# Antibody Fv variants against a Bacillus DUF2187 domain-containing protein

The binder covers a mixed surface on a DUF2187 domain-containing protein from Bacillus: strands bearing aromatic, aliphatic and polar side chains, an adjoining loop, and a helical segment. The effects on binding described here are estimated from modeled structures, and neither the structures nor the effects have been tested experimentally.

Target sequence, possibly a single domain of the protein: MDFNTIANKINAGDYVTFLYRNDPSLQLTGYIVSVLEHTSIVDISEMDSFFQLGIDERQVVRHEKYKKVPSKSCEKVAQ

Starting Fv: VH: QVQLQQSGPRLVRPSQTLSLTCAISGDSISKDPSEFSWIRQSPSRGLEWLGRTNNGKFQDNDYAVSVKSRITVNPDTSRNQFTLQLNSVTPEDTALYYCARVSHRKSGGSIEHEYYWGQGTLVTVSS VL: QSALTQPASVSGSPGQSITISCTGTSSDVERYLSFNWYQQHPDKAPKVLLYEASKRPSGVSSRFSGSKSGNTASLTISGLQAEDQADYHCSSVVDSFTIVFGGGTKLTVL

This is the structural model for those sequences.
Amino acid sequence: MDFNTIANKINAGDYVTFLYRNDPSLQLTGYIVSVLEHTSIVDISEMDSFFQLGIDERQVVRHEKYKKVPSKSCEKVAQ
Amino acid sequence: QVQLQQSGPRLVRPSQTLSLTCAISGDSISKDPSEFSWIRQSPSRGLEWLGRTNNGKFQDNDYAVSVKSRITVNPDTSRNQFTLQLNSVTPEDTALYYCARVSHRKSGGSIEHEYYWGQGTLVTVSS
Amino acid sequence: QSALTQPASVSGSPGQSITISCTGTSSDVERYLSFNWYQQHPDKAPKVLLYEASKRPSGVSSRFSGSKSGNTASLTISGLQAEDQADYHCSSVVDSFTIVFGGGTKLTVL
């Protein structure tokens, strides 16, 4: 993947999903705090189960390892 | 004691949509970080993971490439269940279908896994 | 072909140890993120024996152990018992958020 293409498609505040580095069977979702050259910093503290997981709220994720949350998940009817 | 109870048809005609339901009892679908999957098994293909959803606020589903154009997995928190829809079925979709749940829980210094499986539903796709 | 290769069958005698291999077909060892092992008796759903290559869920006997080296995971069953006769499957999470299974291994206890 081309860094410029990934960086241009993603912005701070965008929601993304990725696999936890220390347990890749665990899927995490959060919003981008910062977009860096090769990685993004993602804050996962809004997950319903965040406190039960006991992991750091800020996760550093390479651009090829996360994907944007689909519009369907962001378009809740009764919010 | 958490249980996954499957329901759905045993016979589906080619070109129709296969719909299966997995009801969860003994626990809420929203408790603990969890992922919910459909897996099928046939003599010719063995075990085949089809797709998953999760119980998070931000649902993001993943599907196997082989079925991605035809499959939908949906959670239904109000009914404490999740479903499979597989469109445009052919006899190649004849299989034993399982639903499964994995829950993740911090215990001590590590994240532990708890696994649950439905009883299986044999679905035949035939004229 | 399966993305994970297992032997079609293995056999052992009661009390012995046996090992079943599961090897990714891609040489990129970082592709295989988390190996699981499953036991399946006839007419039953699979049961997870190991996750993350070597961790046992609650209630799984310590006779089942596992390891990973490169793109190969190994399941070892020590103190083989008649009820260990079953099919054994491996799976892995791969870098595209998906799960792939091996072809399965039939264990015969002689």
């Amino acid at each position: 993947m081309d860094f410029n293409t990934i960086a241009n498609k993603i912005n701070a505040g965008d929601y993304v999903t990725f696999l936890y580095r220390n347990d890749p069977s665990l899927q995490l979702t959060g919003y981008i705090v910062s977009v860096l050259e090769h990685t993004s910093i993602v804050d996962i503290s809004e997950m319903d189960s965040f406190f039960q997981l006991g992991i750091d709220e800020r996760q550093v994720v390479r651009h090829e390892k996360y994907k944007k949350v689909p519009s369907k998940s962001c378009e809740k009817v009764a919010q | 004691q958490v249980q996954l109870q499957q329901s759905g048809p045993r016979l589906v005609r080619p070109s129709q949509t296969l719909s299966l339901t997995c009801a969860i009892s003994g626990d809420s679908i929203s408790k603990d970080p969890s992922e919910f999957s459909w897996i099928r098994q046939s003599p010719s293909r063995g075990l085949e993971w089809l797709g998953r959803t999760n119980n998070g606020k931000f649902q993001d589903n993943d599907y196997a490439v082989s079925v991605k154009s035809r499959i939908t997995v949906n959670p239904d928190t109000s009914r404490n269940q999740f479903t499979l829809q597989l469109n445009s079925v052919t006899p190649e979709d004849t299989a034993l279908y399982y639903c499964a749940r994995v829950s993740h829980r911090k215990s001590g210094g590590s994240i532990e896994h708890e696994y649950y499986w439905g009883q299986g539903t044999l679905v035949t796709v035939s004229s | 072909q399966s993305a994970l290769t297992q032997p079609a069958s293995v056999s052992g005698s009661p009390g012995q140890s046996i090992t079943i291999s599961c090897t990714g077909t891609s040489s990129d060892v970082e592709r295989y993120l988390s190996f699981n092992w499953y036991q399946q008796h006839p007419d039953k759903a699979p049961k997870v024996l190991l996750y993350e290559a070597s961790k046992r869920p609650s209630g799984v006997s310590s006779r089942f152990s596992g390891s990973k080296s490169g793109n190969t995971a190994s399941l070892t069953i020590s103190g083989l018992q008649a009820e260990d006769q079953a099919d054994y499957h491996c799976s892995s999470v791969v870098d595209s958020f998906t799960i792939v299974f091996g072809g399965g291994t039939k264990l015969t206890v002689l």

The prefixes H: and L: mark the binder's heavy and light chains, and unprefixed residues belong to the target. Numbering is sequential along each chain and follows no antibody scheme.

In the starting model, CDR-H2 and CDR-L3 lie against the strands around Thr17, CDR-H3 and CDR-L1 meet the loop from Asp23 to Leu26, and CDR-H1 reaches the helical Ser49 and Leu53. Each round mutates the incumbent, the best design so far, and is judged against it.

## 1. H:D32E

H:D32E leaves predicted binding essentially unchanged. In CDR-H1, H:Asp32 only grazes Gln52, and the longer glutamate grazes Ser49 as well. Keeping the same charge at a marginal contact appears to matter little, and the starting design remains the incumbent.

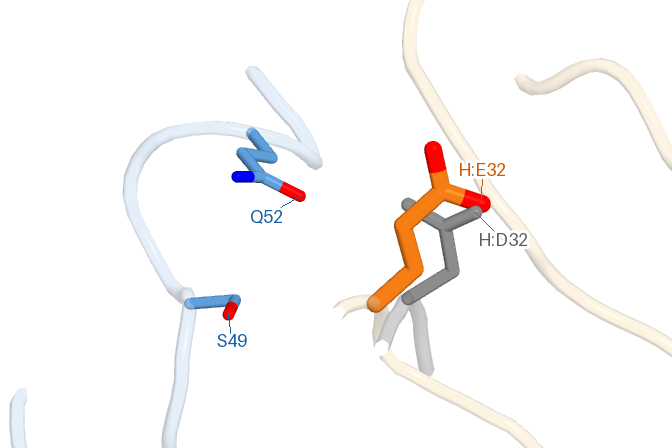
H:D32E is shown with Ser49 and Gln52, with the old side chain in gray, the new one in orange and target residues in blue. Each close-up shows one of several predicted models, with close polar atoms joined by dashes; a bond that most other predictions lack is treated as absent in the text.

## 2. H:F58S/H:Q59L

H:F58S/H:Q59L is predicted to diminish binding. In CDR-H2, H:Phe58 rests on the strand residues Tyr15 and Thr29, while H:Gln59 brushes Pro70. The variant cannot be placed reliably on the target. Serine probably cannot replace the ring's packing, although this round does not separate the two mutations. Neither is kept.

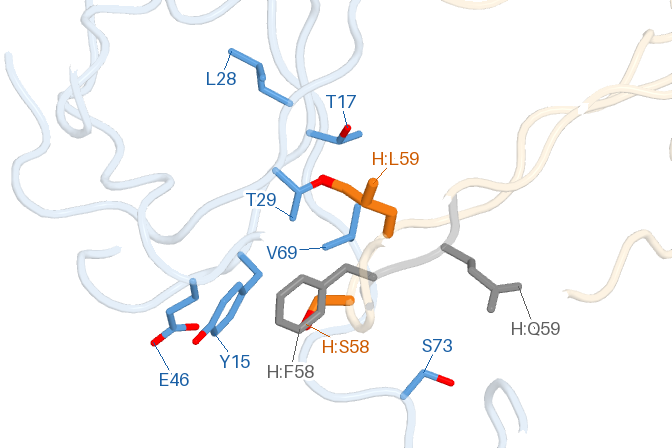
H:F58S/H:Q59L is shown with target residues including Tyr15, Thr29 and Val69.

## 3. H:N61E

For H:N61E, the predicted effect is negative. H:Asn61 of CDR-H2 makes only glancing contact with Lys67. A glutamate might seem well suited to a nearby lysine, but the variant's binding mode is uncertain, and the contacts do not explain the result. Asparagine stays.

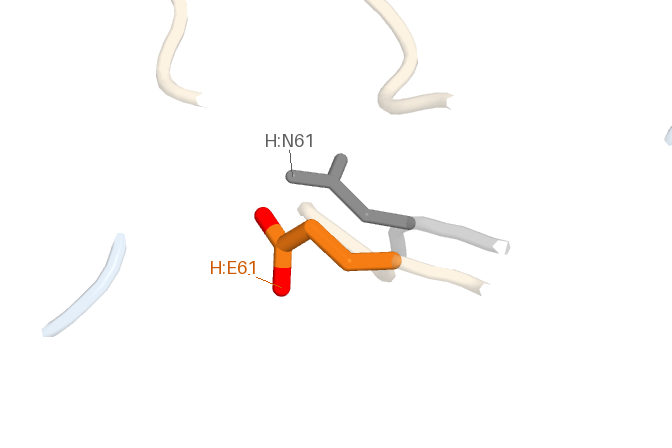
H:N61E is shown with no target residue close enough to be drawn.

## 4. H:F58R/H:D60E

The H:F58R/H:D60E variant is expected to be a weaker binder. In the incumbent, H:Phe58 lies against Tyr15 and Thr29, and H:Asp60 contacts Thr17 and forms a salt bridge with Lys67. No dependable model of the new complex emerges. A flexible cation may be a poor substitute for the phenyl ring, but the longer acid could also contribute, and the pair is dropped.

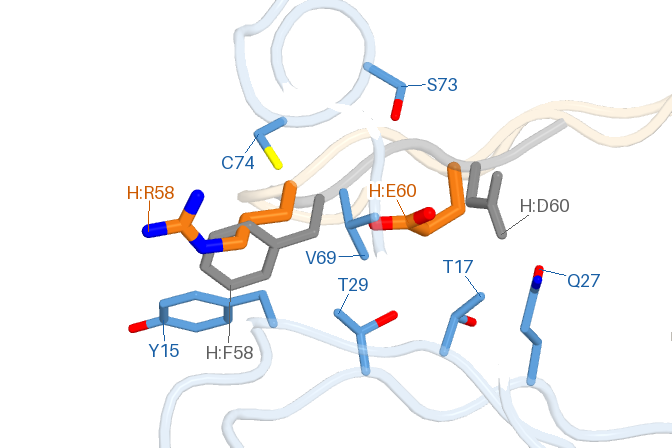
H:F58R/H:D60E is shown with Tyr15, Thr17, Gln27 and Thr29 among the target residues.

## 5. L:L33F

L:L33F brings a predicted loss. L:Leu33 of CDR-L1 sits against Pro24 in the target loop, a simple nonpolar contact. The larger ring may be hard to accommodate in this design, though the variant's placement is too uncertain to show a clash. The starting design is retained.

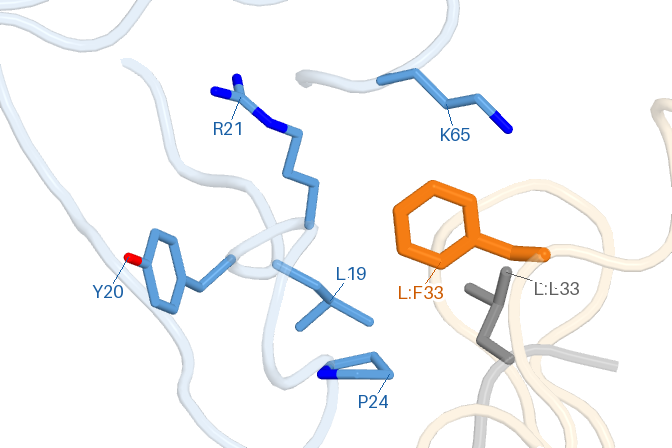
L:L33F is shown with Leu19, Tyr20, Arg21, Pro24 and Lys65.

## 6. H:G56N/H:R105V

H:G56N/H:R105V gives a large predicted gain and becomes the incumbent. In CDR-H2, H:Gly56 skims Asp48, whereas the asparagine lightly touches Thr29, Met47 and Lys76. In CDR-H3, H:Arg105 has no persistent partner, and the valine just reaches Leu53.

Elsewhere, H:Gln59 settles against Pro70, and H:Asp60 gains packing and a backbone hydrogen bond with Gln27. H:Ile111 loses Tyr20, and L:Phe97 loses Leu19. Because the new side chains make such light contact, the benefit may come from a reseating of the loops. Replacing glycine generally restricts a backbone, and valine suits a leucine neighbor, but neither mutation can be credited alone.

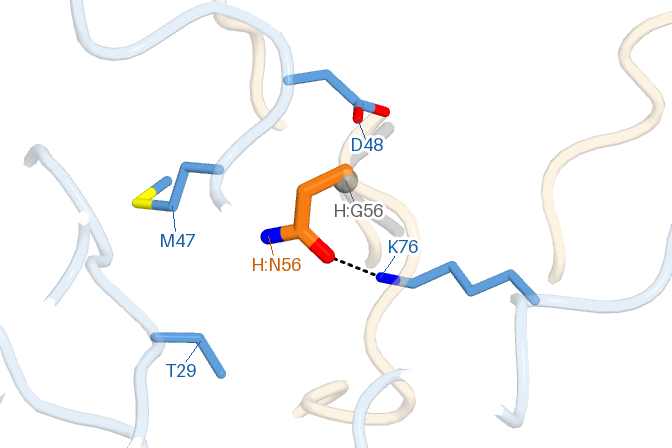
H:G56N is shown with Thr29, Met47, Asp48 and Lys76.

## 7. H:F58V/H:H104W

H:F58V/H:H104W is predicted to diminish binding sharply. H:Phe58 now nestles among Tyr15, Thr29, Glu46, Met47 and Lys72, and H:His104 of CDR-H3 lies against Ser25, Leu26 and Leu53. The variant has no well-defined position on the target. Valine may underfill the first site, or tryptophan may crowd the second, and both are discarded.

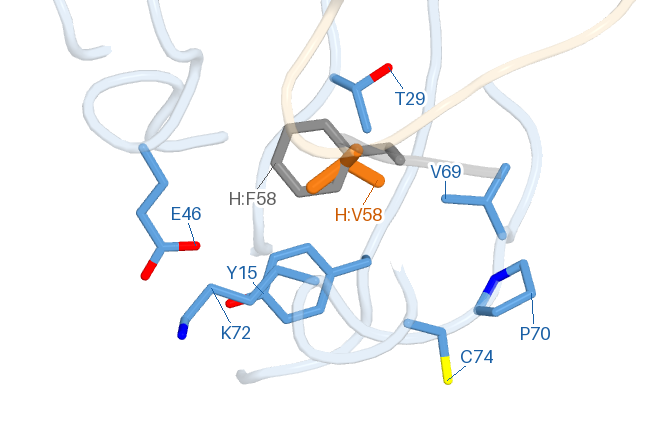
H:F58V is laid onto the earlier design's pose, with target residues including Tyr15, Thr29, Glu46 and Lys72.

## 8. H:K106Y/L:S96E

With H:K106Y/L:S96E, the predicted effect is strongly negative. H:Lys106 of CDR-H3 runs along the helical Gln52 and Leu53, while L:Ser96 of CDR-L3 grazes Leu19, Glu64 and Lys65. The new contacts cannot be assigned with confidence. A rigid ring may fit the helix less well than lysine, or the added acid may repel Glu64. The incumbent stands.

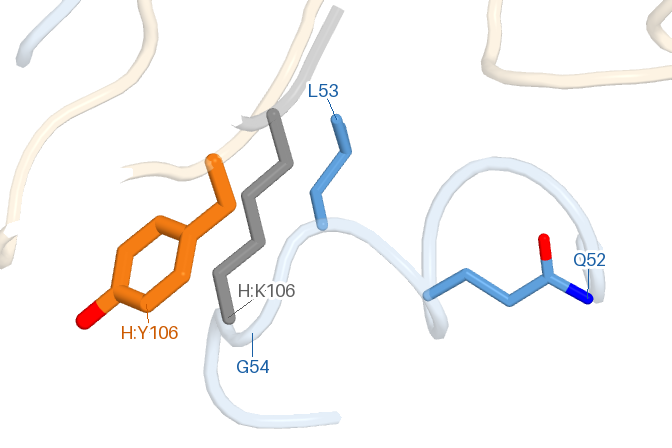
H:K106Y is shown with Gln52, Leu53 and Gly54.

## 9. H:Q59Y/L:V93D

H:Q59Y/L:V93D produces a large predicted loss. H:Gln59 contacts Pro70 and hydrogen bonds to the Glu75 backbone, and L:Val93 of CDR-L3 lightly touches Leu19 and Pro24. Modeling leaves the variant's orientation unresolved. Losing the amide's hydrogen bond and placing a charge beside nonpolar residues are both plausible costs, and neither mutation is carried forward.

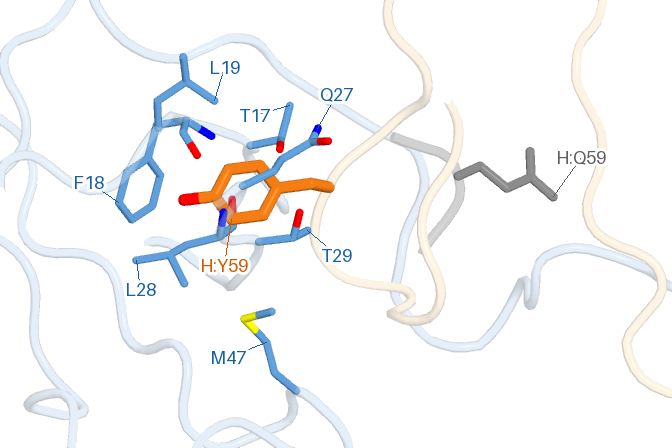
H:Q59Y is laid onto the earlier design's pose, with target residues including Thr17, Gln27, Thr29 and Met47.

## 10. H:H104F

The H:H104F variant is expected to be a much weaker binder than the incumbent and is set aside. H:His104 spans Ser25, Leu26 and Leu53, linking the target's loop and helix. Phenylalanine keeps a flat ring but is larger and lacks the polar nitrogens. Without a trustworthy model of this complex, the contacts offer no explanation.

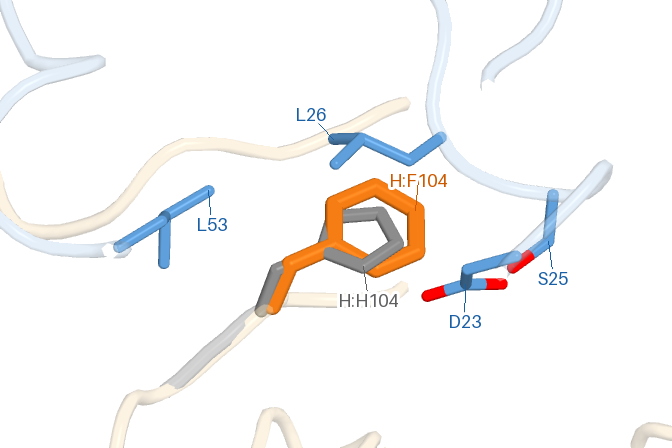
H:H104F is laid onto the earlier design's pose, with Asp23, Ser25, Leu26 and Leu53.

## 11. H:Q59L

On its own, H:Q59L has a negative predicted effect. The glutamine's contact with Pro70 and hydrogen bond to the Glu75 backbone give way to leucine packing against Gln27 and Met47, and the binder shifts.

L:Phe97 gains Leu19 and Gln27, but H:Phe58 leaves Tyr15, H:Asp60 leaves Thr17, and H:Glu35 loses its hydrogen bond to the Gln27 backbone. The leucine seems to find new partners at the expense of the wider interface, so glutamine stays.

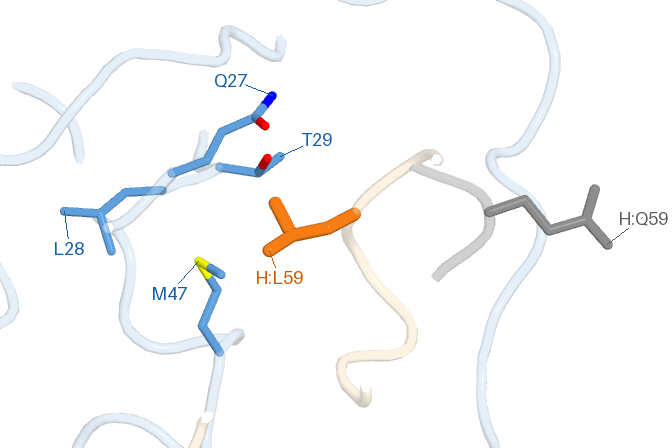
H:Q59L is shown with Gln27, Leu28, Thr29 and Met47, with the old binder laid onto the new pose.

## 12. L:L33D/L:V93Y

The predicted effect of L:L33D/L:V93Y is roughly neutral. Aspartate preserves the contact that L:Leu33 makes with Pro24, and L:Tyr93 lies against Leu19 and Ser25, whereas valine only skims Leu19 and Pro24. Meanwhile, H:Gln59 loses its packing with Pro70, as does H:Asp60 with Gln27. These changes may offset one another, and the incumbent is unchanged.

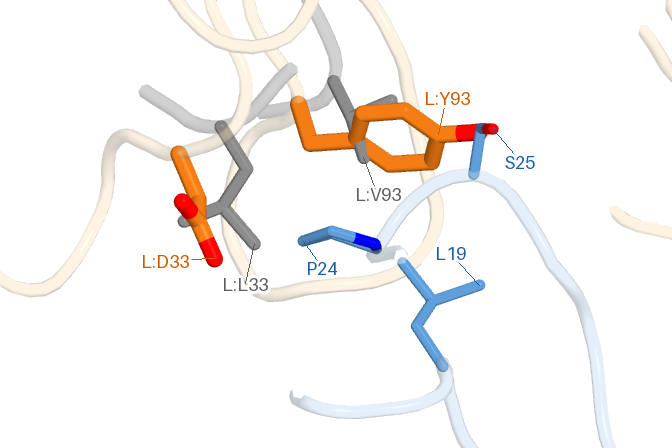
L:L33D/L:V93Y is shown with Leu19, Pro24 and Ser25.

## 13. H:R52K/H:D60V

H:R52K/H:D60V is predicted to boost binding, and both CDR-H2 mutations enter the incumbent. H:Arg52 only brushes Leu19 and Gln27, whereas lysine hydrogen bonds to Gln27. H:Asp60 contacts Thr17 and Gln27, with a backbone hydrogen bond to Gln27 and another hydrogen bond to Thr29; valine instead makes a nonpolar contact with Val69.

The framework residue H:Asp62 also gains a hydrogen bond to Gln27, and L:Phe97 regains Leu19. H:His104 trades packing for a hydrogen bond at Ser25, and H:Gln59 leaves Pro70. New polar partners for Gln27 and a hydrophobic one for Val69 may account for the improvement, but each mutation's share is unknown.

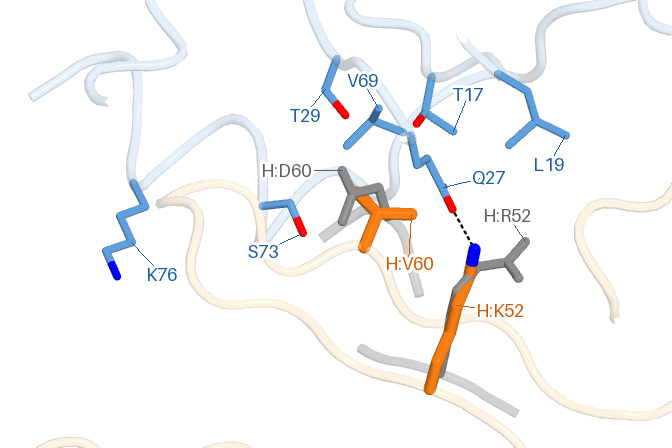
H:R52K/H:D60V is shown with target residues including Thr17, Gln27, Thr29 and Val69.

## 14. H:H113R

H:H113R results in a predicted loss. H:His113 of CDR-H3 rests on Asp23 and hydrogen bonds to both Asp23 and Ser25. Arginine forms a salt bridge with Asp23 and still bonds to Ser25, but the hydrogen bonds from H:Glu35 to the Gln27 backbone and from H:His104 to Ser25 disappear. The longer side chain may fit this loop less snugly despite its complementary charge. Histidine is retained.

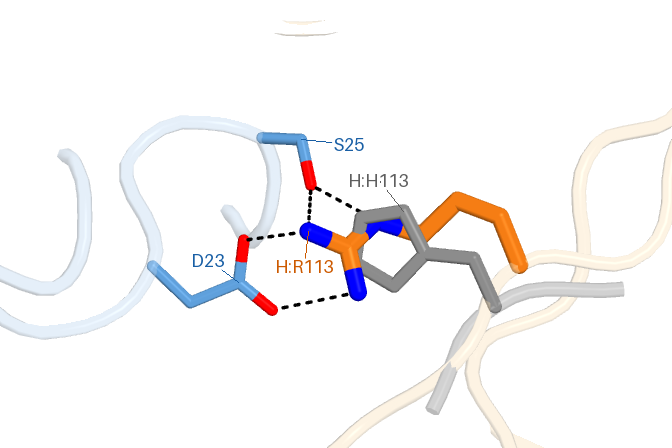
H:H113R is shown with Asp23 and Ser25.

## 15. H:E35M/L:L33F

H:E35M/L:L33F makes little difference to predicted binding and is not adopted. In CDR-H1, methionine gives up the hydrogen bond from H:Glu35 to the Gln27 backbone and merely grazes Ser25. L:Phe33 keeps the leucine's contact with Pro24 and adds Leu19, while H:His104 regains packing with Ser25.

Added packing may compensate for the missing bond. Given the predicted loss for L:L33F in round 5, tolerance of this ring appears to depend on the surrounding sequence.

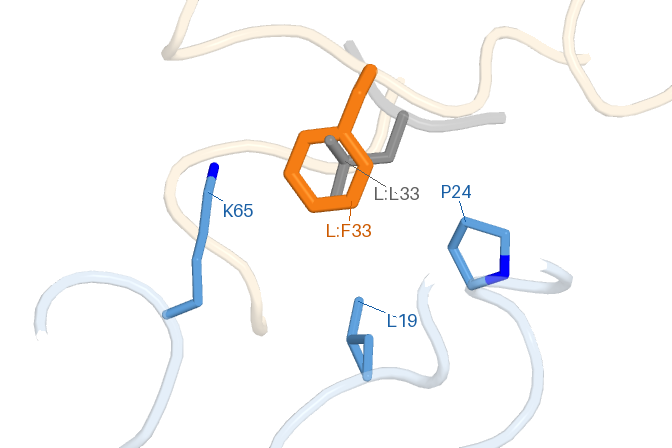
L:L33F is shown with Leu19, Pro24 and Lys65.

## 16. H:Q59K/L:F97H

The H:Q59K/L:F97H variant is expected to be a weaker binder. Neither H:Gln59 nor its lysine replacement holds a stable target contact here. L:Phe97 of CDR-L3 covers Thr17, Phe18, Leu19, Gln27 and Lys67, and the smaller, more polar histidine retains only Lys67. Lost packing across the strands is the likelier cause, although it is not isolated. The incumbent stays.

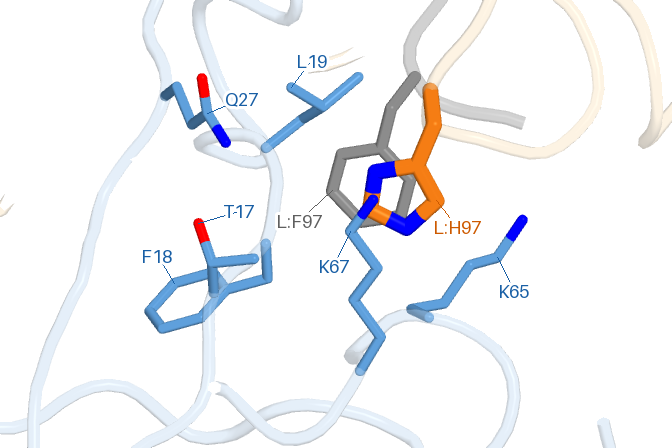
L:F97H is shown with Thr17, Phe18, Leu19, Gln27, Lys65 and Lys67.

## 17. H:H104F

H:H104F, made in the current incumbent, yields a predicted gain and is kept. Histidine hydrogen bonds to Ser25 and contacts Leu26 and Leu53, while phenylalanine lies against all of them. H:Gln59 gains a hydrogen bond to Lys76, and H:His113 loses its bond to Ser25.

A nonpolar ring plausibly suits the leucines, yet the same mutation gives a large predicted loss in round 10. The two backgrounds differ only by H:R52K/H:D60V, which suggests that this pair seats the binder in a way that accommodates the ring.

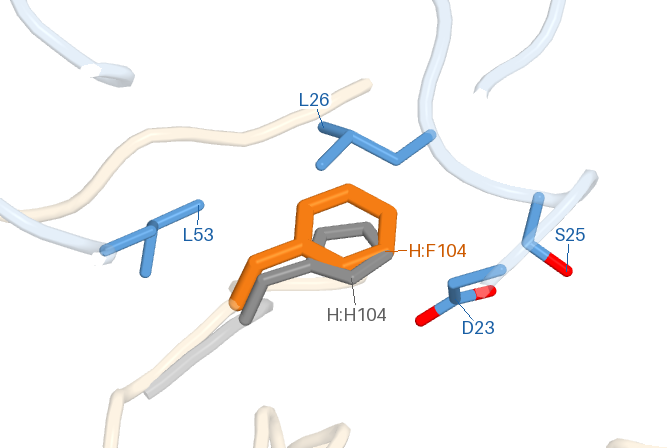
H:H104F is shown with Asp23, Ser25, Leu26 and Leu53.

## Final design and target preferences

The best design overall carries H:R52K/H:G56N/H:D60V/H:H104F/H:R105V. It is expected to be a much stronger binder than the starting Fv, and its interface is modeled with confidence.

Final Fv: VH: QVQLQQSGPRLVRPSQTLSLTCAISGDSISKDPSEFSWIRQSPSRGLEWLGKTNNNKFQVNDYAVSVKSRITVNPDTSRNQFTLQLNSVTPEDTALYYCARVSFVKSGGSIEHEYYWGQGTLVTVSS VL: QSALTQPASVSGSPGQSITISCTGTSSDVERYLSFNWYQQHPDKAPKVLLYEASKRPSGVSSRFSGSKSGNTASLTISGLQAEDQADYHCSSVVDSFTIVFGGGTKLTVL

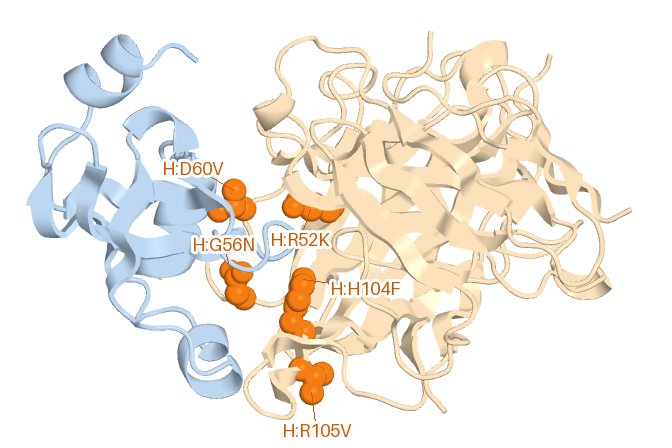
The whole final complex is shown with the target in pale blue, the binder in pale orange and the side chains that differ from the start as orange spheres.

The predictions favor phenyl rings at the broad packing sites: H:Phe58 against Tyr15, Thr29, Glu46, Met47 and Val77, and L:Phe97 across Thr17 to Leu19. H:Phe104 joins Leu26 and Leu53, but is favored only with H:R52K/H:D60V present. Smaller nonpolar side chains complete the packing, with H:Pro33 and H:Ile111 at Leu53, H:Val60 at Val69 and L:Leu33 at Pro24. H:Asn56 and H:Val105 are favored as a pair.

Among polar contacts, the preferred model offers Gln27 hydrogen bonds from H:Lys52 and H:Asp62, pairs that aspartate with Lys67, and places H:Gln59 at Lys76 and H:His113 at Asp23.

The predictions disfavor leucine at H:59, glutamate at H:61 and arginine at H:113, so a nearby opposite charge is not sufficient reason for a mutation. They also argue against replacing H:Phe58, H:Lys106 or L:Phe97, although that evidence comes only from paired mutations. At H:104, and possibly L:33, the favored side chain depends on the rest of the binder.